# Substitutions in a minibinder against a Marinilabiliales nucleotidyl transferase

The target was a nucleotidyl transferase from Marinilabiliales, and the sequence used may represent a single domain of the protein.

Target sequence: MNAMVFAAGLGTRLRPITNHIPKALVTVNKIPMLEYALKKLEHAGISKTVVNIHHHHEQIIDFLNNYSSTKMEILISDEKEKLLDTGGGLFHARKLFDPDTPILLYNVDILTTANLTPFIHFHQEFKPLVSMMVKKRATSRYLLFDNNMVLSGWENINTGEKITIRPALMTTPYGFQGIHIVSPEIFNFSKPDEAFSIIKLYLELGSKHIIKGYETKEDIWYDIGTPQRLEQTRNIITKLSSQELKNLF

Starting minibinder, 67 residues: MLVIVFQFGDEYELLRIPHDETVAEVKAQARAILSSPGFREARSADKAHARRIMAHMLRQVERKEAQ

The site centered on a target strand running from Glu73 through Ile74, Leu75 and Ile76. Around it lay a helix bearing Glu58, Ile61, Asp62, Leu64 and Asn65, a second helical stretch with His92, Lys95 and Leu96, and a charged patch of Asp78, Lys80 and Glu81. The starting binder paired its first strand with the target strand and laid its third helix against the Ile61 helix and the charged patch.

All structures and binding effects described here were predicted by computation, and none was measured. Each mutant was made from, and compared with, the best design up to that point, called the template.

## His49 to Asp

His49, in the binder's third helix, rested against target Asp78 and hydrogen-bonded to it. Replacing it with Asp left computed binding about the same, and the starting design remained the template.

Asp49 formed a salt bridge with target Lys80 but sat close to the like charge of Asp78. Elsewhere, binder Arg52 paired with target Glu58, while binder Asp46 came near the negative charge of target Glu81. Binder Gln7 lost its hydrogen bond to target Lys80, and binder Ile53 its packing against target Ile61. The gains and losses may have cancelled.

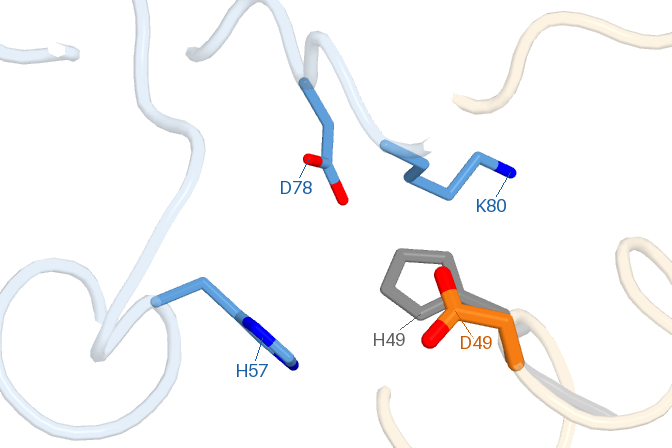
His49 to Asp, with the old side chain in gray, the new one in orange, and target His57, Asp78 and Lys80 in blue. Each close-up shows one of several predicted models, with close polar atoms joined by dashes; the text follows the consensus of the predictions, so the two can differ.

## Asp10 to Glu

Asp10 sat in a binder loop and only grazed target Lys95. With Glu in its place, predicted affinity was essentially unchanged, so the substitution was not kept.

The longer side chain reached Lys95 and formed a salt bridge. Such a pair may have been worth little because both flexible side chains must give up freedom and hydration to meet.

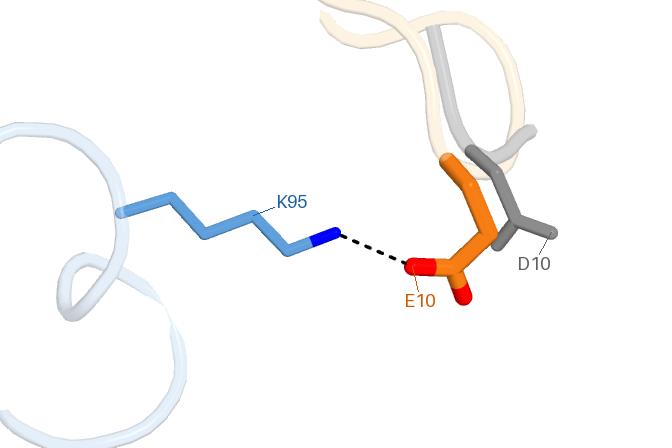
Asp10 to Glu, shown with target Lys95.

## Arg52 to Lys

Arg52, on the binder's third helix, made only marginal contact with target Glu58. The change to Lys was computed to be neutral, and the template stayed as it was.

Lys52 was just as loosely associated with Glu58, and farther along the helix binder Lys64 gained a hydrogen bond to target Asn66. Exchanging one positive side chain for another at the rim probably altered too little to matter.

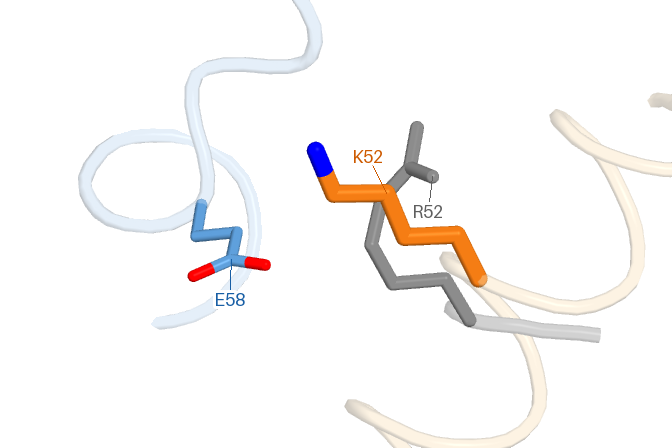
Arg52 to Lys, shown with target Glu58.

## Ile17 to Met

The binder loop residue Ile17 lay just within reach of target Asn65. Computed binding went up when it became Met, and this mutant became the template.

Met17 also only brushed Asn65, and binder Lys64 lost its hydrogen bond to that residue's backbone. The contacts did not explain the improvement.

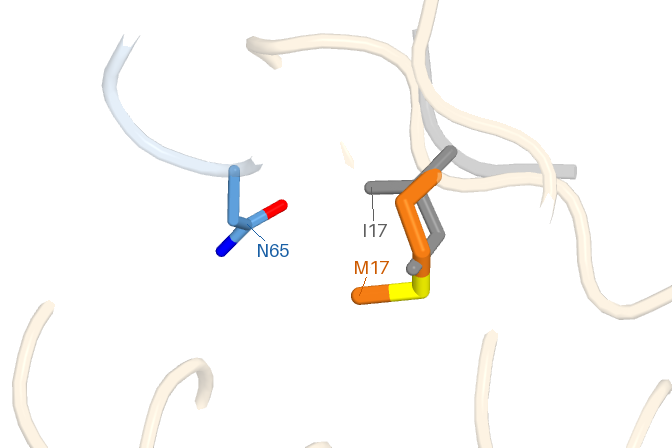
Ile17 to Met, shown with target Asn65.

## His49 to Asp, with Met17 present

In the new template, binder His49 lay against target His57 and Asp78 and still hydrogen-bonded to the latter. Substituting Asp made no appreciable difference to predicted affinity, and His49 was retained.

This time Asp49 hydrogen-bonded to the target's His56, while binder Arg43 gained a salt bridge with target Glu81. The new carboxylate again lay near target Asp78, and repulsion between them plausibly offset the added polar contacts.

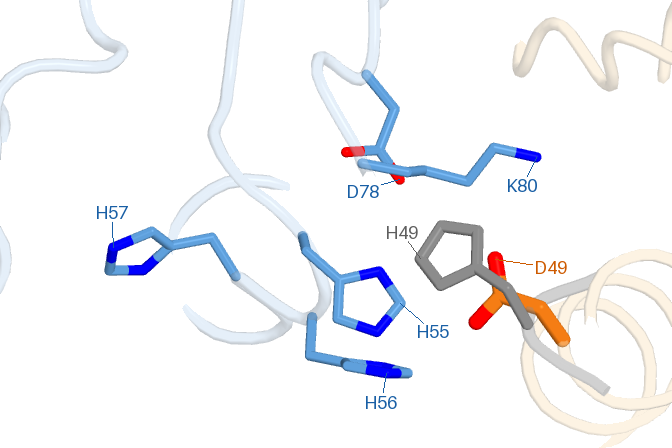
His49 to Asp, shown with target His55, His56, His57, Asp78 and Lys80.

## Val3 to Ile and Tyr12 to Glu

Val3, in the binder's first strand, made backbone hydrogen bonds with target Ile74 and Ile76 and leaned on Glu73 and Leu75. Tyr12, in its second strand, covered target Lys95 and Leu96. Changing them to Ile and Glu, respectively, left computed binding level with the template, and the mutant was set aside.

Ile3 preserved the strand pairing and the Leu75 contact but not the packing against Glu73, which also lost its salt bridge with binder Arg16. Glu12 touched Lys95 but no longer Leu96. The two substitutions could each have been neutral or could have had opposing effects.

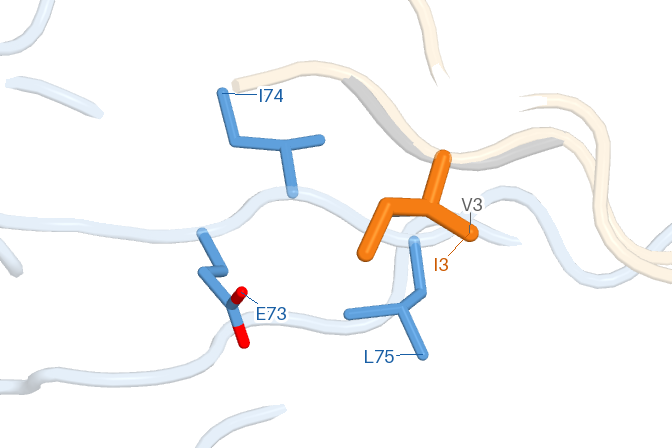
Val3 to Ile, shown with target Glu73, Ile74 and Leu75.

## Met1 to Glu

Met1 began the binder's first strand and shared a backbone hydrogen bond with target Ile74. Glu at this position was computed to be strongly unfavorable, and the template kept Met1.

The backbone bond survived, but the new carboxylate sat close to target Glu73. Repulsion at the end of the paired strands was a likely cause, although losing the nonpolar Met side chain may also have contributed.

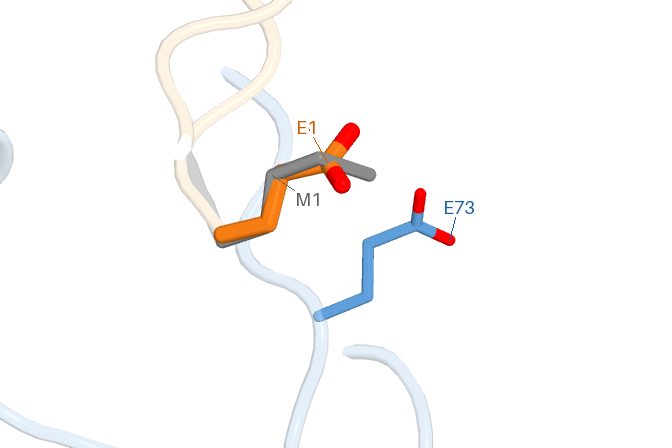
Met1 to Glu, shown with target Glu73.

## Val3 to Ile and His19 to Lys

This mutant put Ile in place of binder Val3, which paired with the target strand and contacted Glu73 and Leu75. It also put Lys in place of His19, a binder loop residue that scarcely reached target Ser68. Predicted affinity was higher, and both substitutions entered the template.

Lys19 hydrogen-bonded to Ser68. As before, Ile3 held the backbone pairing and Leu75, while target Glu73 lost its contacts with binder position 3 and Arg16. The new loop hydrogen bond may have helped, but neither substitution was tested alone, so the gain could be assigned only to the pair.

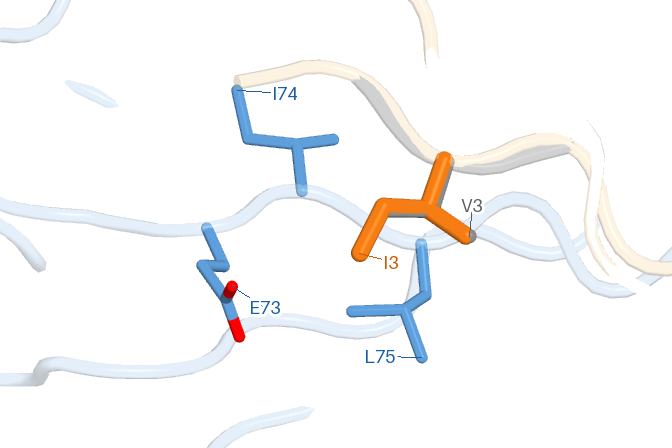
Val3 to Ile in the mutant also carrying Lys19, shown with target Glu73, Ile74 and Leu75.

## Ile3 to Phe

Binder Ile3 sat against target Leu75, its backbone bonded to Ile74 and Ile76. With Phe there, computed binding went down sharply, and Ile3 stayed.

Phe3 made the same contacts. Binder Ile4 even gained packing against target Ile61, and binder Asp10 a backbone hydrogen bond with target Lys95, so the contacts alone did not account for the drop. Val and Ile are compact, beta-branched residues that favor strands, and an aromatic ring may have fitted this position less well.

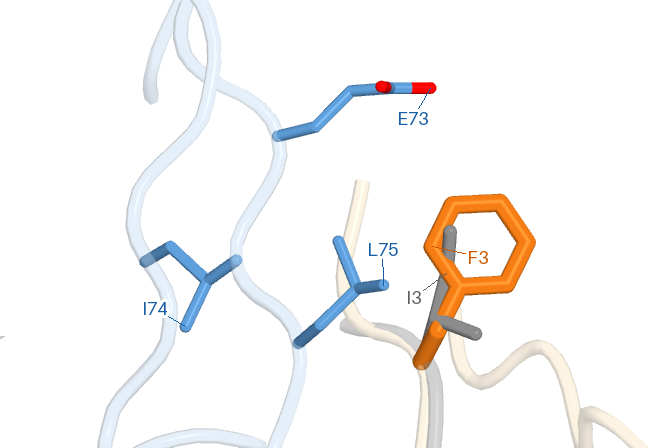
Ile3 to Phe, shown with target Glu73, Ile74 and Leu75.

## Val26 to Phe

Val26, in the binder's first helix, had no persistent contact with the target. Its replacement by Phe was computed to be favorable, and Phe26 was carried forward in the template.

Phe26 did not engage the target either, so any effect was presumably indirect. The larger side chain might have improved the binder's own packing and steadied its binding face.

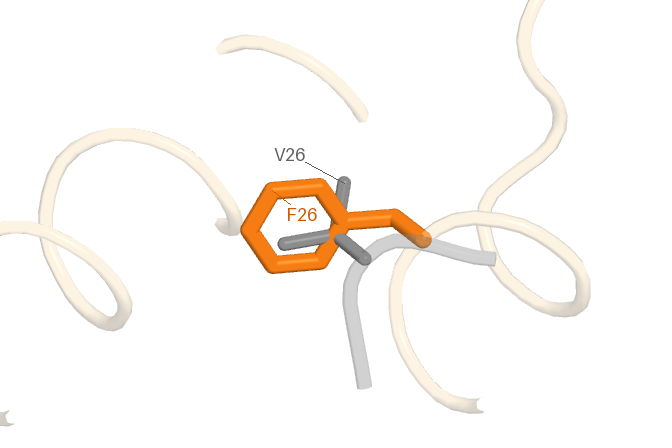
Val26 to Phe, with no target residue near enough to be drawn.

## Ile53 to Met

Ile53, on the binder's third helix, lightly touched target His57 and Ile61. The Met mutant had about the same predicted affinity as the template and was not adopted.

Met53 settled more fully against Ile61, and binder Ile3 picked up contact with target Glu73. However, binder Gln7 lost a hydrogen bond that it made to target His92 in the template. The added packing may have been balanced by that loss.

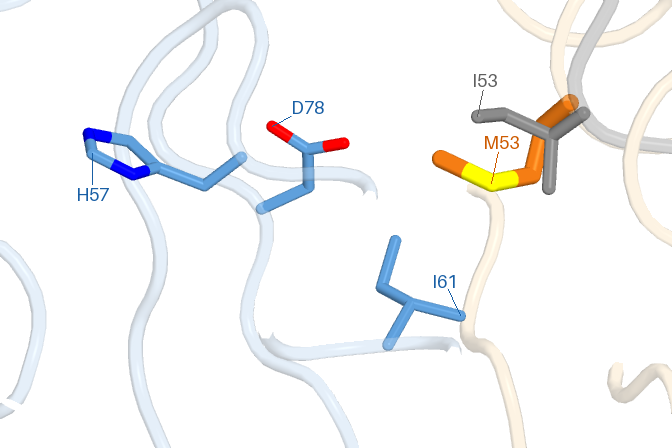
Ile53 to Met, shown with target His57, Ile61 and Asp78.

## Asp10 to Tyr and Tyr12 to Glu

Binder Asp10 made glancing contact with target Lys95, while binder Tyr12 lay across target Lys95 and Leu96 and hydrogen-bonded to the backbone of His92. When they became Tyr and Glu, respectively, predicted affinity was lower, and neither substitution was kept.

Tyr10 hardly engaged Lys95. Glu12 stayed against Lys95 but gave up Leu96 and the His92 bond, and binder Val5 lost its packing with target Leu75. Removing the ring at position 12 plausibly loosened this side of the interface. That substitution was never isolated, however, and the earlier mutant containing it had been neutral.

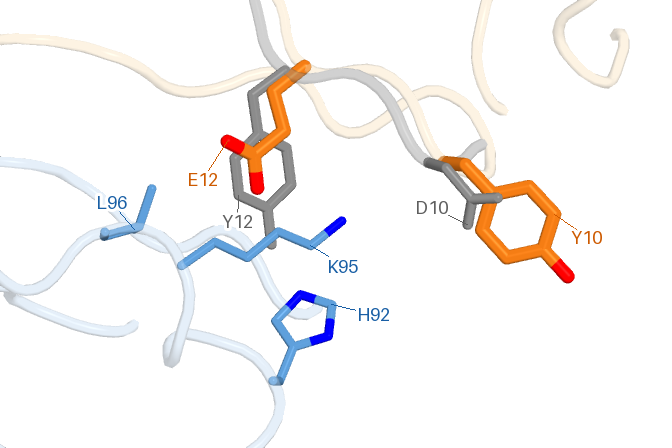
Tyr12 to Glu and Asp10 to Tyr, shown with target His92, Lys95 and Leu96.

## Arg52 to Lys, with Phe26 present

In this template, binder Arg52 had no lasting contact with the target. Computed binding held steady on changing it to Lys, and Arg52 remained.

Lys52 only skimmed target Glu58. Together with the earlier test, this suggested that the choice between these positive residues mattered little here.

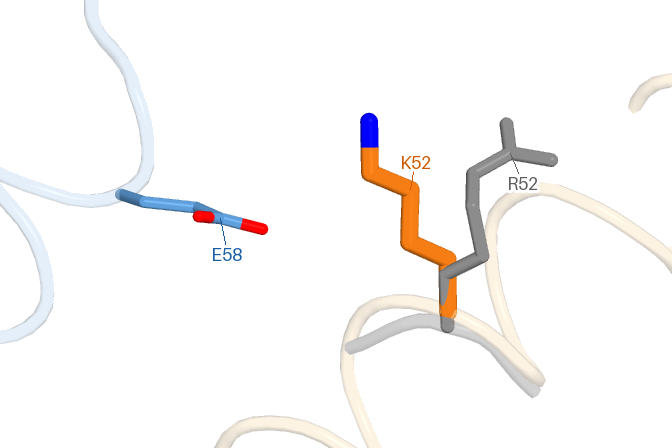
Arg52 to Lys in the Phe26 template, shown with target Glu58.

## Ile3 to Arg

Binder Ile3 still contacted target Leu75 and paired with Ile74 and Ile76. Predicted affinity was far lower with Arg, and the template was unchanged.

Arg3 retained those contacts and added a salt bridge with target Glu73, while binder Lys19 lost its hydrogen bond to the backbone of target Tyr67. As with Phe, the position seemed to prefer a compact, beta-branched side chain, and a complementary charge did not compensate.

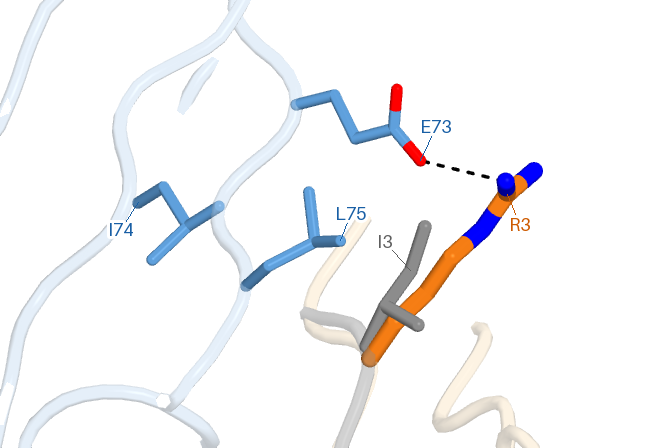
Ile3 to Arg, shown with target Glu73, Ile74 and Leu75.

## Ile53 to Ser

Binder Ile53 was in slight contact with target His57 and Ile61. Substituting Ser was computed to be highly unfavorable, so Ile53 was retained.

Ser53 grazed His57 and no longer reached Ile61. Binder Lys19 lost its bond to the target Tyr67 backbone, while binder Ile4, Val5 and Asp46 gained packing against target Ile61, Ile76 and Lys80, respectively. Since Met had been tolerated, the position probably needed nonpolar bulk, whether to cover Ile61 or to support the binder's own helix.

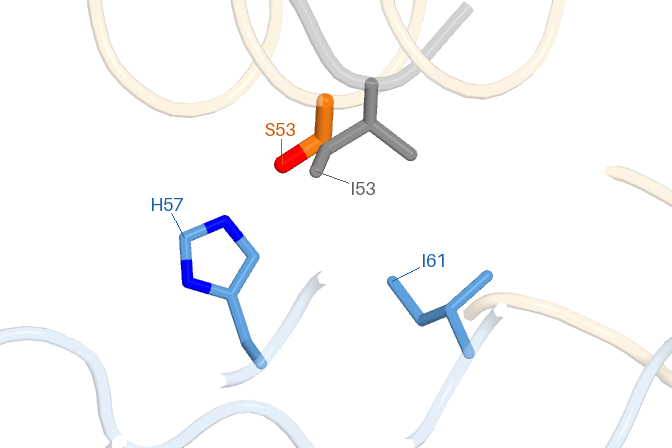
Ile53 to Ser, shown with target His57 and Ile61.

## The final design

The best design carried Val3 to Ile, Ile17 to Met, His19 to Lys and Val26 to Phe. Its predicted affinity was much higher than that of the starting design, and its interface was modelled with confidence.

Final sequence: MLIIVFQFGDEYELLRMPKDETVAEFKAQARAILSSPGFREARSADKAHARRIMAHMLRQVERKEAQ

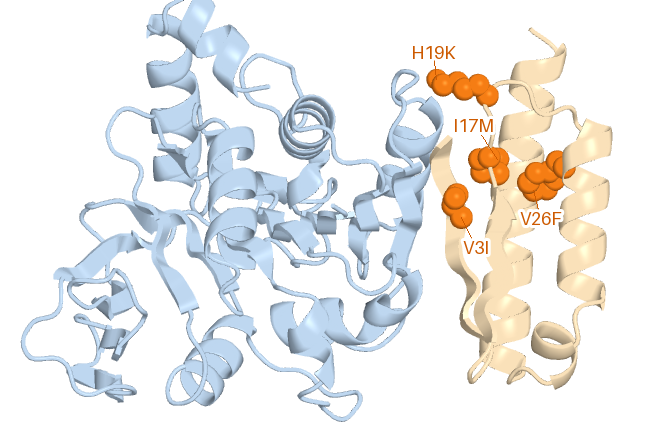
The final complex, with the target in pale blue, the binder in pale orange, and side chains that differ from the start as orange spheres.

## What the predictions favored

The predictions favored a binder strand whose residues 1 and 3 paired with the backbone of target Met72, Ile74 and Ile76. Nonpolar side chains reinforced it: binder Leu2 against target Leu64, Asn65, Ile74 and Ile76, binder Ile3 against Leu75, and binder Val5 against Leu75 and Leu96. Position 3 suited Val or Ile, and position 1 suited Met far better than Glu.

On one flank, binder Tyr12 covered target Lys95 and Leu96 and, like binder Gln7, hydrogen-bonded to target His92. Along the third helix, binder His56 met target Glu58 and Asp62, binder Met57 met Ile61 and Asn65, and position 53 called for a sizeable nonpolar residue. Binder Asp46, His49 and Lys19 made polar links to target Lys80, Asp78 and the Tyr67 backbone, respectively. Met17 and Phe26 were favored in the binder despite little or no target contact.

The predictions argued against an acidic first residue beside target Glu73, Phe or Arg at binder position 3, a small polar residue at 53, and Tyr10 combined with Glu12. New salt bridges at the rim were not enough to raise computed binding.